The target is the NTF2 fold immunity protein of a polymorphic toxin system from Weeksellaceae.

Target sequence: MKKVIQIFILLFFTNTFCQTKSPELARARKFVEISLNNETLHNVIVKKTRNHLFDKRTIIGIAESALFQIYGKANIIKQKPYKTYRVNNFWLIEGSQKKNEIGGVFQIIIDDRTGEIKRMTHGK

Starting nanobody, numbered sequentially along the chain: QVQLVETGGGLVQAGGSLRLSCAASGRTFSNVIMAWFRQAPGTEREFVALINSDGDAYYADSVKGRFVISRDNDKNMAYLQMNSLKSEDTAIYYCGAGYFVIISPGHVYRGRFYWGQGTQVTVSS

The two are predicted to dock like this:
């Protein structure tokens, strides 16, 4: 009985620690879930795309291409290093705020199955 | 809405070249991201190339050095020059265009990506 109880406690402990997600990942998942919308079909139906059309470098390139147009290249580059999260079939990329800098940071959500930008925002 | 039409696909021998064109209509494209994707039978769709409005280009590793993306904003056209083609480049090639809309005050944007119906590229050995 004691040996079995210790095994259960250890399994629960390790399972709990392995499944405990960082507050940043939990926040990222919630933000992505709130931001998601269904879109009507466009000219191409992309079905059964499972995962990962883009590596991290390419997804950052897509993000920058959109962010530079709207928020200015210098403003976005100063927010490096970017924070990048994988949430299901989506990428969340955020800017970093450095000490002694004013203004907010960008946030962008990209669908990894299509390359579509689902949301793009920038704090003040 | 936006319509995208790909042209320039066809049959070509390995080592050959093709130039794909993407004509976009319905909106001005001065601030649009243009991209090419491809999908072979039995595979997932794959990113090929992307070009922003400033002309900065990004490529998948599998095509880097062989493919060149370009755009002509005055004609609302994007192009994919494909050189040194290999049998593994055989696929349907889709053009994509990305737009941004303001969702709310305070700089919240939503992007929309439109896709063409694709053009077949077949590389024979």
């Amino acid at each position: 009985m004691k040996k079995v109880i210790q095994i259960f406690i250890l399994l629960f402990f390790t399972n709990t620690f392995c499944q405990t997600k960082s507050p940043e990942l939990a926040r990222a998942r919630k933000f992505v879930e709130i931001s998601l919308n269904n879109e009507t079909l466009h000219n191409v139906i992309v079905k059964k795309t499972r995962n990962h059309l883009f590596d991290k470098r390419t997804i950052i390139g897509i993000a920058e291409s959109a962010l530079f147009q709207i928020y200015g290249k210098a403003n976005i580059i100063k927010q490096k290093p970017y924070k990048t999260y994988r949430v299901n079939n989506f990428w969340l990329i955020e800017g970093s705020q450095k000490k002694n800098e004013i203004g907010g940071v960008f946030q962008i959500i990209i669908d990894d199955r299509t390359g579509e930008i689902k949301r793009m925002t920038h704090g003040k | 809405q936006v319509q995208l039409v790909e042209t320039g696909g066809g049959l070509v021998q390995a080592g050959g070249s093709l130039r794909l064109s993407c004509a976009a209509s319905g909106r001005t494209f001065s601030n649009v991201i243009m991209a090419w994707f491809r999908q072979a039978p039995g595979t997932e769709r794959e990113f090929v190339a992307l070009i922003n409005s400033d002309g900065d280009a990004y490529y998948a590793d599998s095509v880097k050095g062989r493919f060149v993306i370009s755009r002509d904003n005055d004609k609302n056209m994007a192009y994919l020059q494909m050189n040194s083609l290999k049998s593994e480049d055989t696929a349907i090639y889709y053009c994509g265009a990305g737009y941004f809309v303001i969702i709310s005050p305070g700089h919240v944007y939503r992007g929309r990506f439109y896709w063409g119906q694709g053009t077949q590229v077949t590389v024979s050995s």

All structures and changes in binding are computed, and none has been confirmed by measurement.

## Mutant 1: S53P

If S53P is applied to the nanobody's CDR2, predicted binding stays flat. The parent, here the starting design, has no reliably modelled position on the target. In the mutant, P53 only grazes target S65 and Q69, which appears too little to matter. The parent is retained.

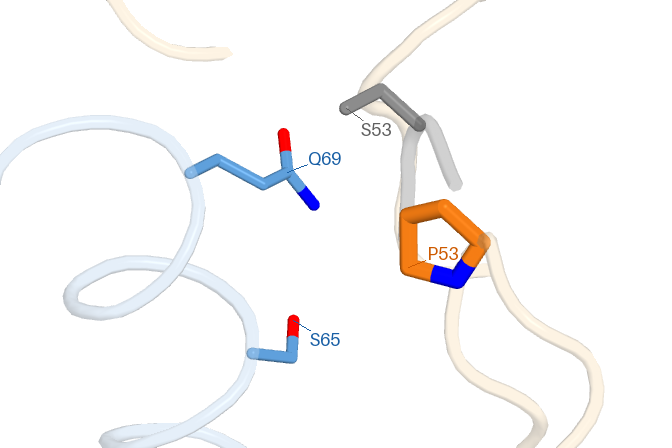
S53P near target S65 and Q69, with the old side chain in gray, the new one in orange and target residues in blue. The close-ups each come from a single predicted structure, whose polar contacts are dashed; the description keeps to bonds found in a majority of the models.

## Mutant 2: Y58S

Compared with the parent, the Y58S variant is predicted to bind equivalently. The substitution trades a CDR2 aromatic ring for a small polar group. Neither molecule docks convincingly, so the value of the ring cannot be judged, and S58 is not kept.

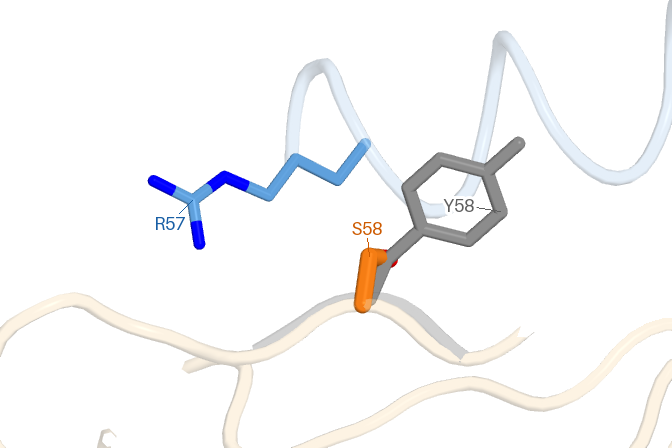
Y58S near target R57, with the old binder superimposed on the new pose.

## Mutant 3: I33V/L50F/Y59R

The I33V/L50F/Y59R mutant is expected to bind about as strongly as the parent. It shortens a CDR1 side chain and brings a ring and a positive charge into CDR2. Its placement remains uncertain, and the parent stays.

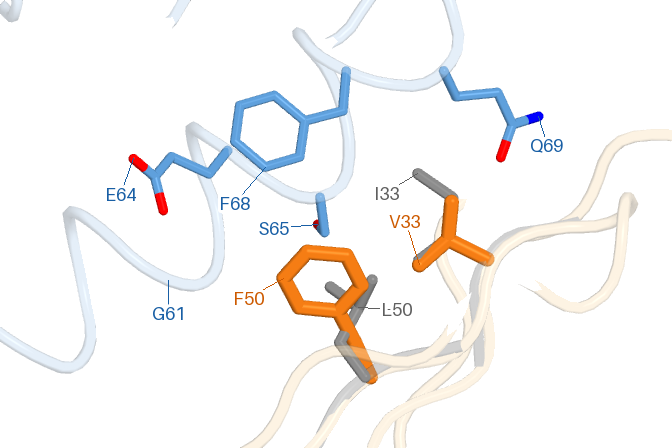
L50F and I33V near target G61, E64, S65, F68 and Q69, with the old binder superimposed on the new pose.

## Mutant 4: S53G

S53G leaves predicted binding essentially where it was. Glycine frees the CDR2 backbone where proline restricts it, yet neither helps, and this mutant has no dependable pose. Serine is retained.

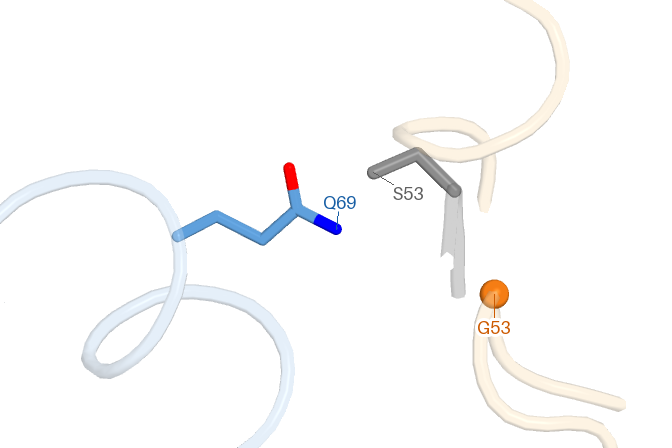
S53G near target Q69.

## Mutant 5: L50M

With L50M applied in CDR2, predicted binding holds level. The longer, flexible methionine rests against target S65, whereas the parent's leucine has no assignable contact. This brings no evident advantage, and the substitution is dropped.

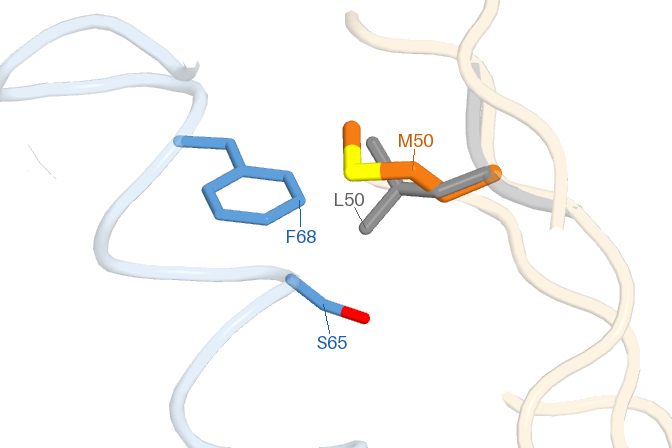
L50M near target S65 and F68, with the old binder superimposed on the new pose.

## Mutant 6: I33S/N52T/H107S

The I33S/N52T/H107S variant is judged worse than the parent in predicted binding. It places a small hydroxyl-bearing residue in each CDR. Neither molecule has a trustworthy pose, so contacts cannot explain the decline, and the parent is kept.

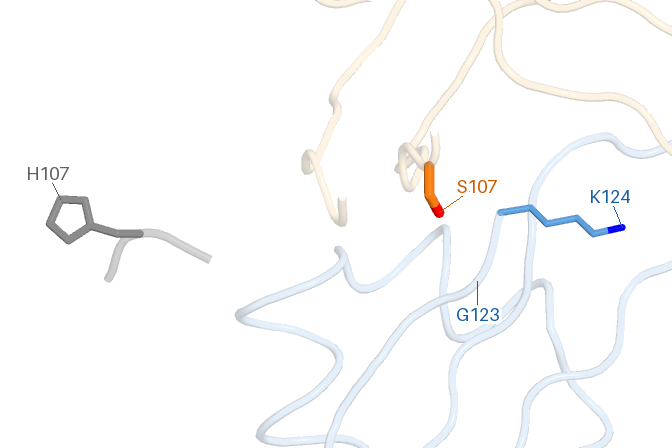
H107S near target G123 and K124, with the old binder superimposed on the new pose.

## Mutant 7: F113I

The F113I mutant is predicted to bind far more strongly than the parent, and the nanobody now adopts a defined pose. In CDR3, I113 lies against target loop residues T114 and E116, and its backbone hydrogen-bonds to E116. The compact, branched isoleucine may fit this loop better than a phenyl ring. It also favors an extended backbone, which could help CDR3 align with the neighboring target strand. This mutant becomes the parent.

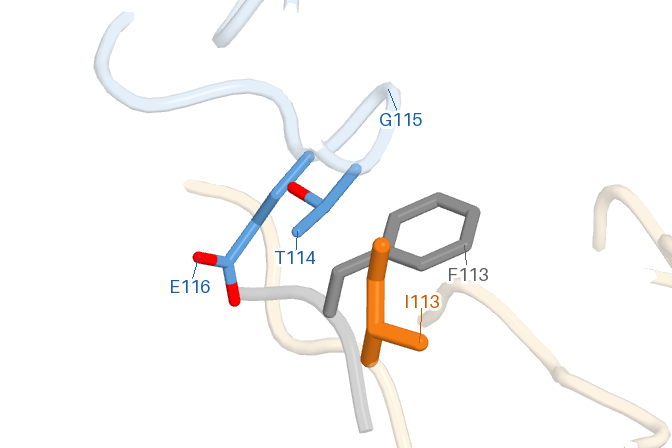
F113I near target T114, G115 and E116.

## Mutant 8: L50F/S53R/Y109H

L50F/S53R/Y109H pushes predicted binding downward. In CDR2, F50 extends the leucine's contact with target I62 to T58 and G61, while R53, like serine, only brushes target Q69. In CDR3, H109 keeps the backbone hydrogen bond to target M120 and the packing against I70 and M120, but loses the tyrosine's contact with target Y71.

Elsewhere, binder I113 gains contact with target G115, but binder I33, F37 and H107 lose interactions with target S65, T114 and Y71, respectively. The pattern suggests a shifted fit, although no single substitution can be blamed. The parent stands.

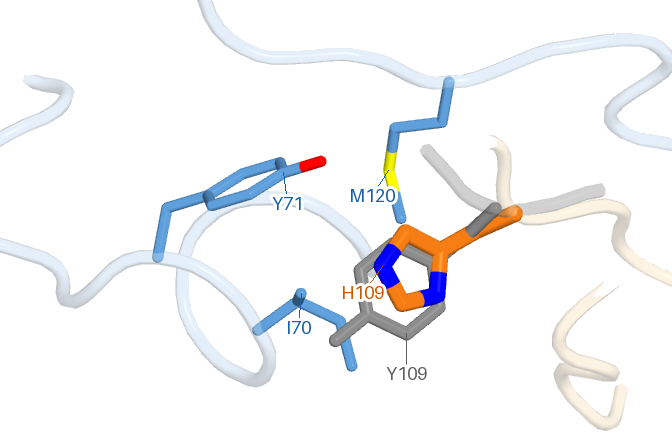
Y109H near target I70, Y71 and M120.

## Mutant 9: F100I

If F100I is introduced into CDR3, predicted binding goes up. The parent's F100 contacts target A66, I70, I117 and M120, a hydrophobic patch between helix and strand. I100 retains only I70, while binder N31 in CDR1 gains contact with target Q69. The smaller side chain may let the nanobody settle more comfortably against the helix, despite touching less of the patch. F100I is carried forward.

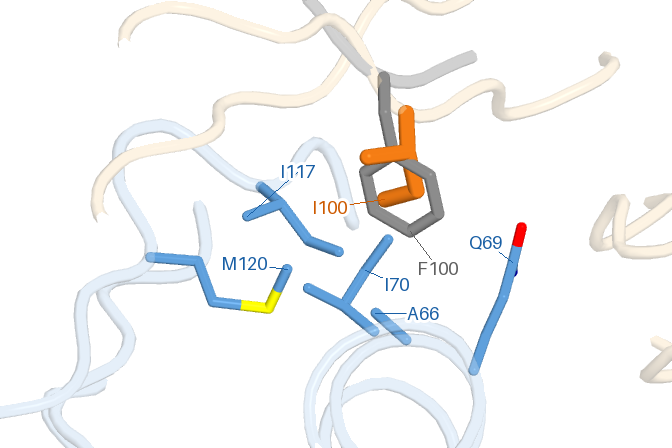
F100I near target A66, Q69, I70, I117 and M120.

## Mutant 10: H107G/Y109F/G111K

Against the parent, the H107G/Y109F/G111K variant is predicted to be far worse, and its pose is no longer reliable. All three CDR3 positions make backbone hydrogen bonds in the parent: H107 to target Y71 and H122, Y109 to M120, and G111 to I117. H107 also contacts and hydrogen-bonds to target K124, and Y109 lies against target I70, Y71 and M120.

This segment thus pairs with the target like an added β-strand. A lysine in place of G111 could obstruct that close approach, but the combined substitutions leave the cause unresolved. None is adopted here.

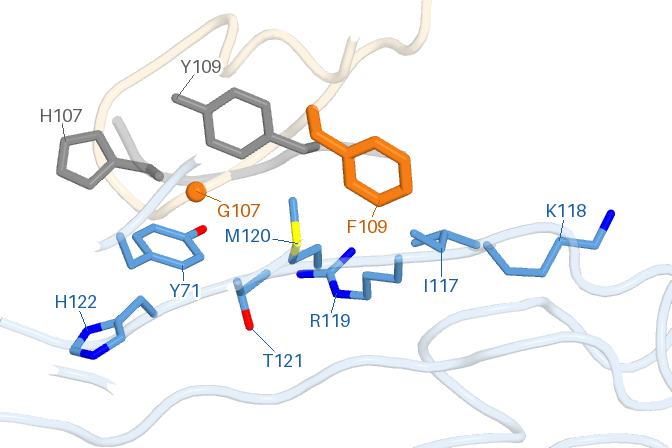
Y109F and H107G near target Y71, I117, K118, R119, M120, T121 and H122.

## Mutant 11: V32A/I102R/H107G

The V32A/I102R/H107G mutant is expected to bind more strongly than the parent. Positions 32 in CDR1 and 102 in CDR3 make no persistent target contact before or after substitution. G107 gives up the histidine's interactions with target Y71, H122 and K124, and only skims Y71, M120 and T121. Binder N31 and I113 also lose packing against target Q69 and T114, respectively.

The contacts do not explain the gain, and no substitution can be credited alone. Glycine at 107 is evidently tolerated in this setting, which points suspicion in mutant 10 toward Y109F or G111K. The new parent carries all three substitutions, along with F100I and F113I.

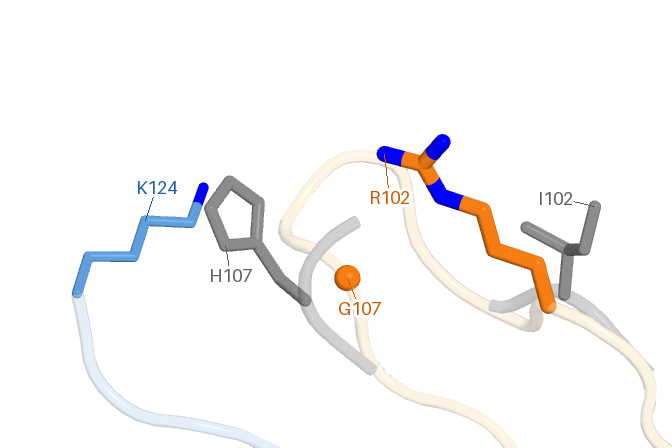
H107G and I102R, with target K124 shown.

## Mutant 12: I100A

I100A moves predicted binding down. In this parent, I100 sits against target A66 and I70, whereas alanine makes only glancing contact with A66, I117 and M120. Binder Y109 also loses target Y71, and a new hydrogen bond from binder S53 to target Q69 does not compensate. Together with F100I, this suggests a size optimum, with alanine too small for the patch and phenylalanine too bulky. I100 is retained.

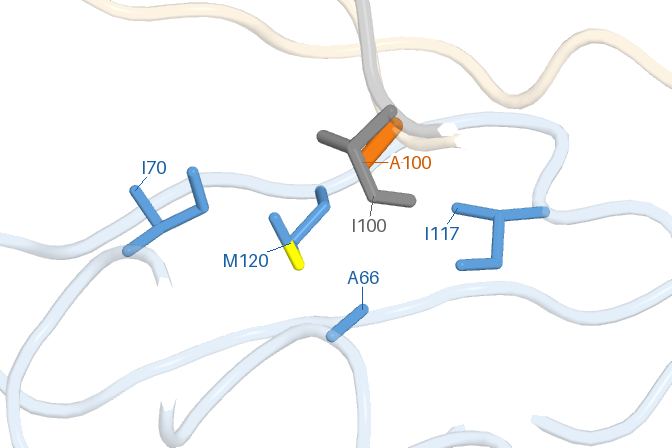
I100A near target A66, I70, I117 and M120.

## Mutant 13: D54F

When D54F is applied in CDR2, predicted binding stays about the same. The aspartate only just reaches target F68, whereas the new ring packs against it. Binder N52 gains a hydrogen bond to target S65, but binder L50 loses target T58. These changes may offset one another, and the parent is kept.

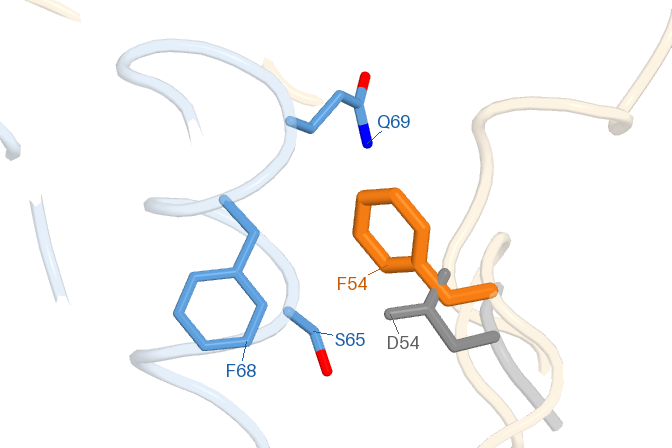
D54F near target S65, F68 and Q69.

## Mutant 14: S53T

The S53T variant is judged equivalent to the parent in predicted binding. Threonine hydrogen-bonds to target S65, where serine only grazes S65 and Q69. Such a bond may do little more than replace one with water, consistent with the neutral proline and glycine substitutions here. S53 stays.

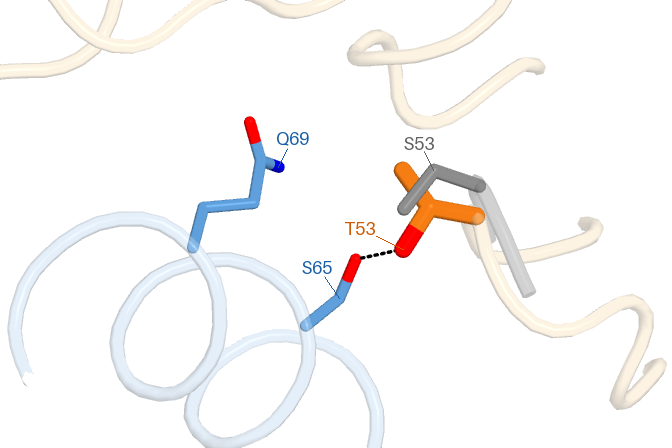
S53T near target S65 and Q69.

## Mutant 15: Y109V

The Y109V mutant is predicted to bind more weakly than the parent. Valine preserves the backbone hydrogen bond and packing with target M120, but not the tyrosine's contacts with target I70 and Y71. Binder I100 also loses target A66 and I70, although binder I113 regains packing with target T114 and a backbone hydrogen bond to E116. The tyrosine appears to link the paired strand to the target helix, a span valine cannot cover. Y109 is kept.

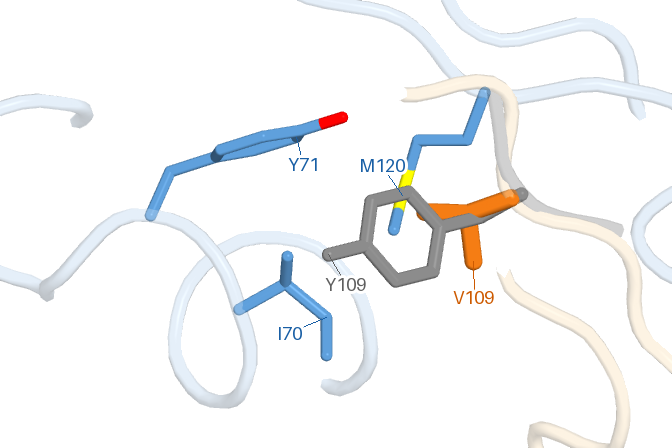
Y109V near target I70, Y71 and M120.

## Mutant 16: I33L

I33L in CDR1 leaves predicted binding essentially unchanged. Isoleucine contacts target I62 and S65, while leucine keeps only I62, and binder N52 also loses S65. Hydrophobic contact with I62 may matter more here than packing against the serine. The parent is retained.

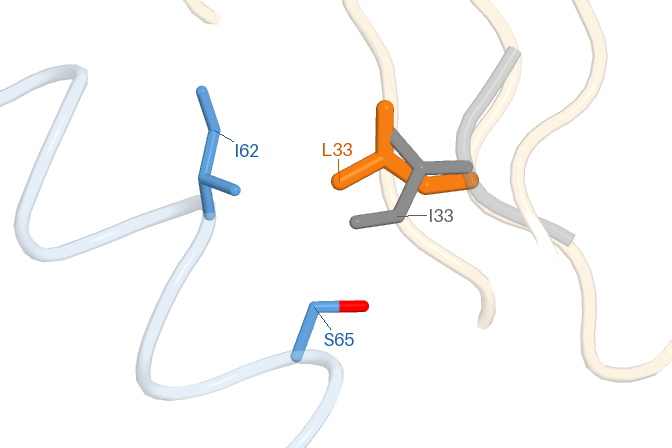
I33L near target I62 and S65.

## Overall best design

The best design is mutant 11, which differs from the start by V32A/F100I/I102R/H107G/F113I. It has a confidently modelled interface and is predicted to bind far better than the starting nanobody.

Final sequence: QVQLVETGGGLVQAGGSLRLSCAASGRTFSNAIMAWFRQAPGTEREFVALINSDGDAYYADSVKGRFVISRDNDKNMAYLQMNSLKSEDTAIYYCGAGYIVRISPGGVYRGRIYWGQGTQVTVSS

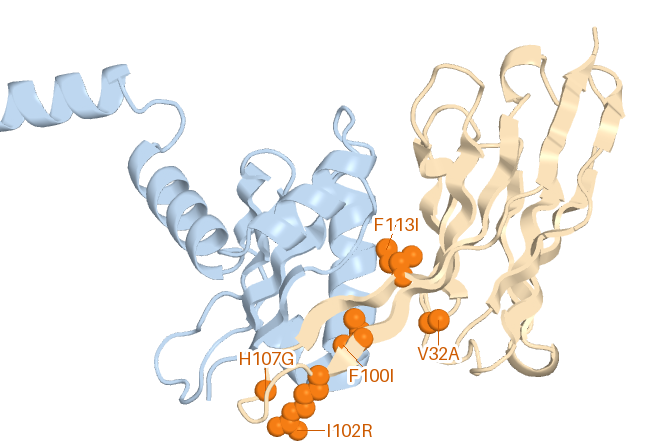
The whole final complex, with the target in pale blue, the binder in pale orange and side chains that differ from the start as orange spheres.

## What the predictions favor

The predictions favor a CDR3 that runs along the target strand, with backbone hydrogen bonds from binder Y109 to target M120 and from binder G111 to target I117. Binder V108 adds packing against target R119 and T121. Position 113 prefers isoleucine to phenylalanine beside target E116, the largest gain from a single substitution. Position 100 favors a medium-sized aliphatic side chain against target A66 and I70, and position 109 a tyrosine spanning target I70, Y71 and M120.

Binder I33, L50, N52 and Y58 cover the target helix from R57 to S65, and the backbone of binder N31 hydrogen-bonds to target Q69. Leucine also serves at 33. From the framework, F37 meets target T114, F47 meets target F54 and T58, and E44 forms a salt bridge with target R50. Binder D61 lies near the like-charged target D55, a possible liability that remains untested.

The predictions argue against phenylalanine or alanine at 100, phenylalanine at 113 and valine at 109. Changing Y109 and G111 together also looks risky. Extra contacts at binder positions 53 and 54 bring no predicted gain, so a good fit along the strand and its adjoining hydrophobic patch appears to matter more than added contacts at the edge.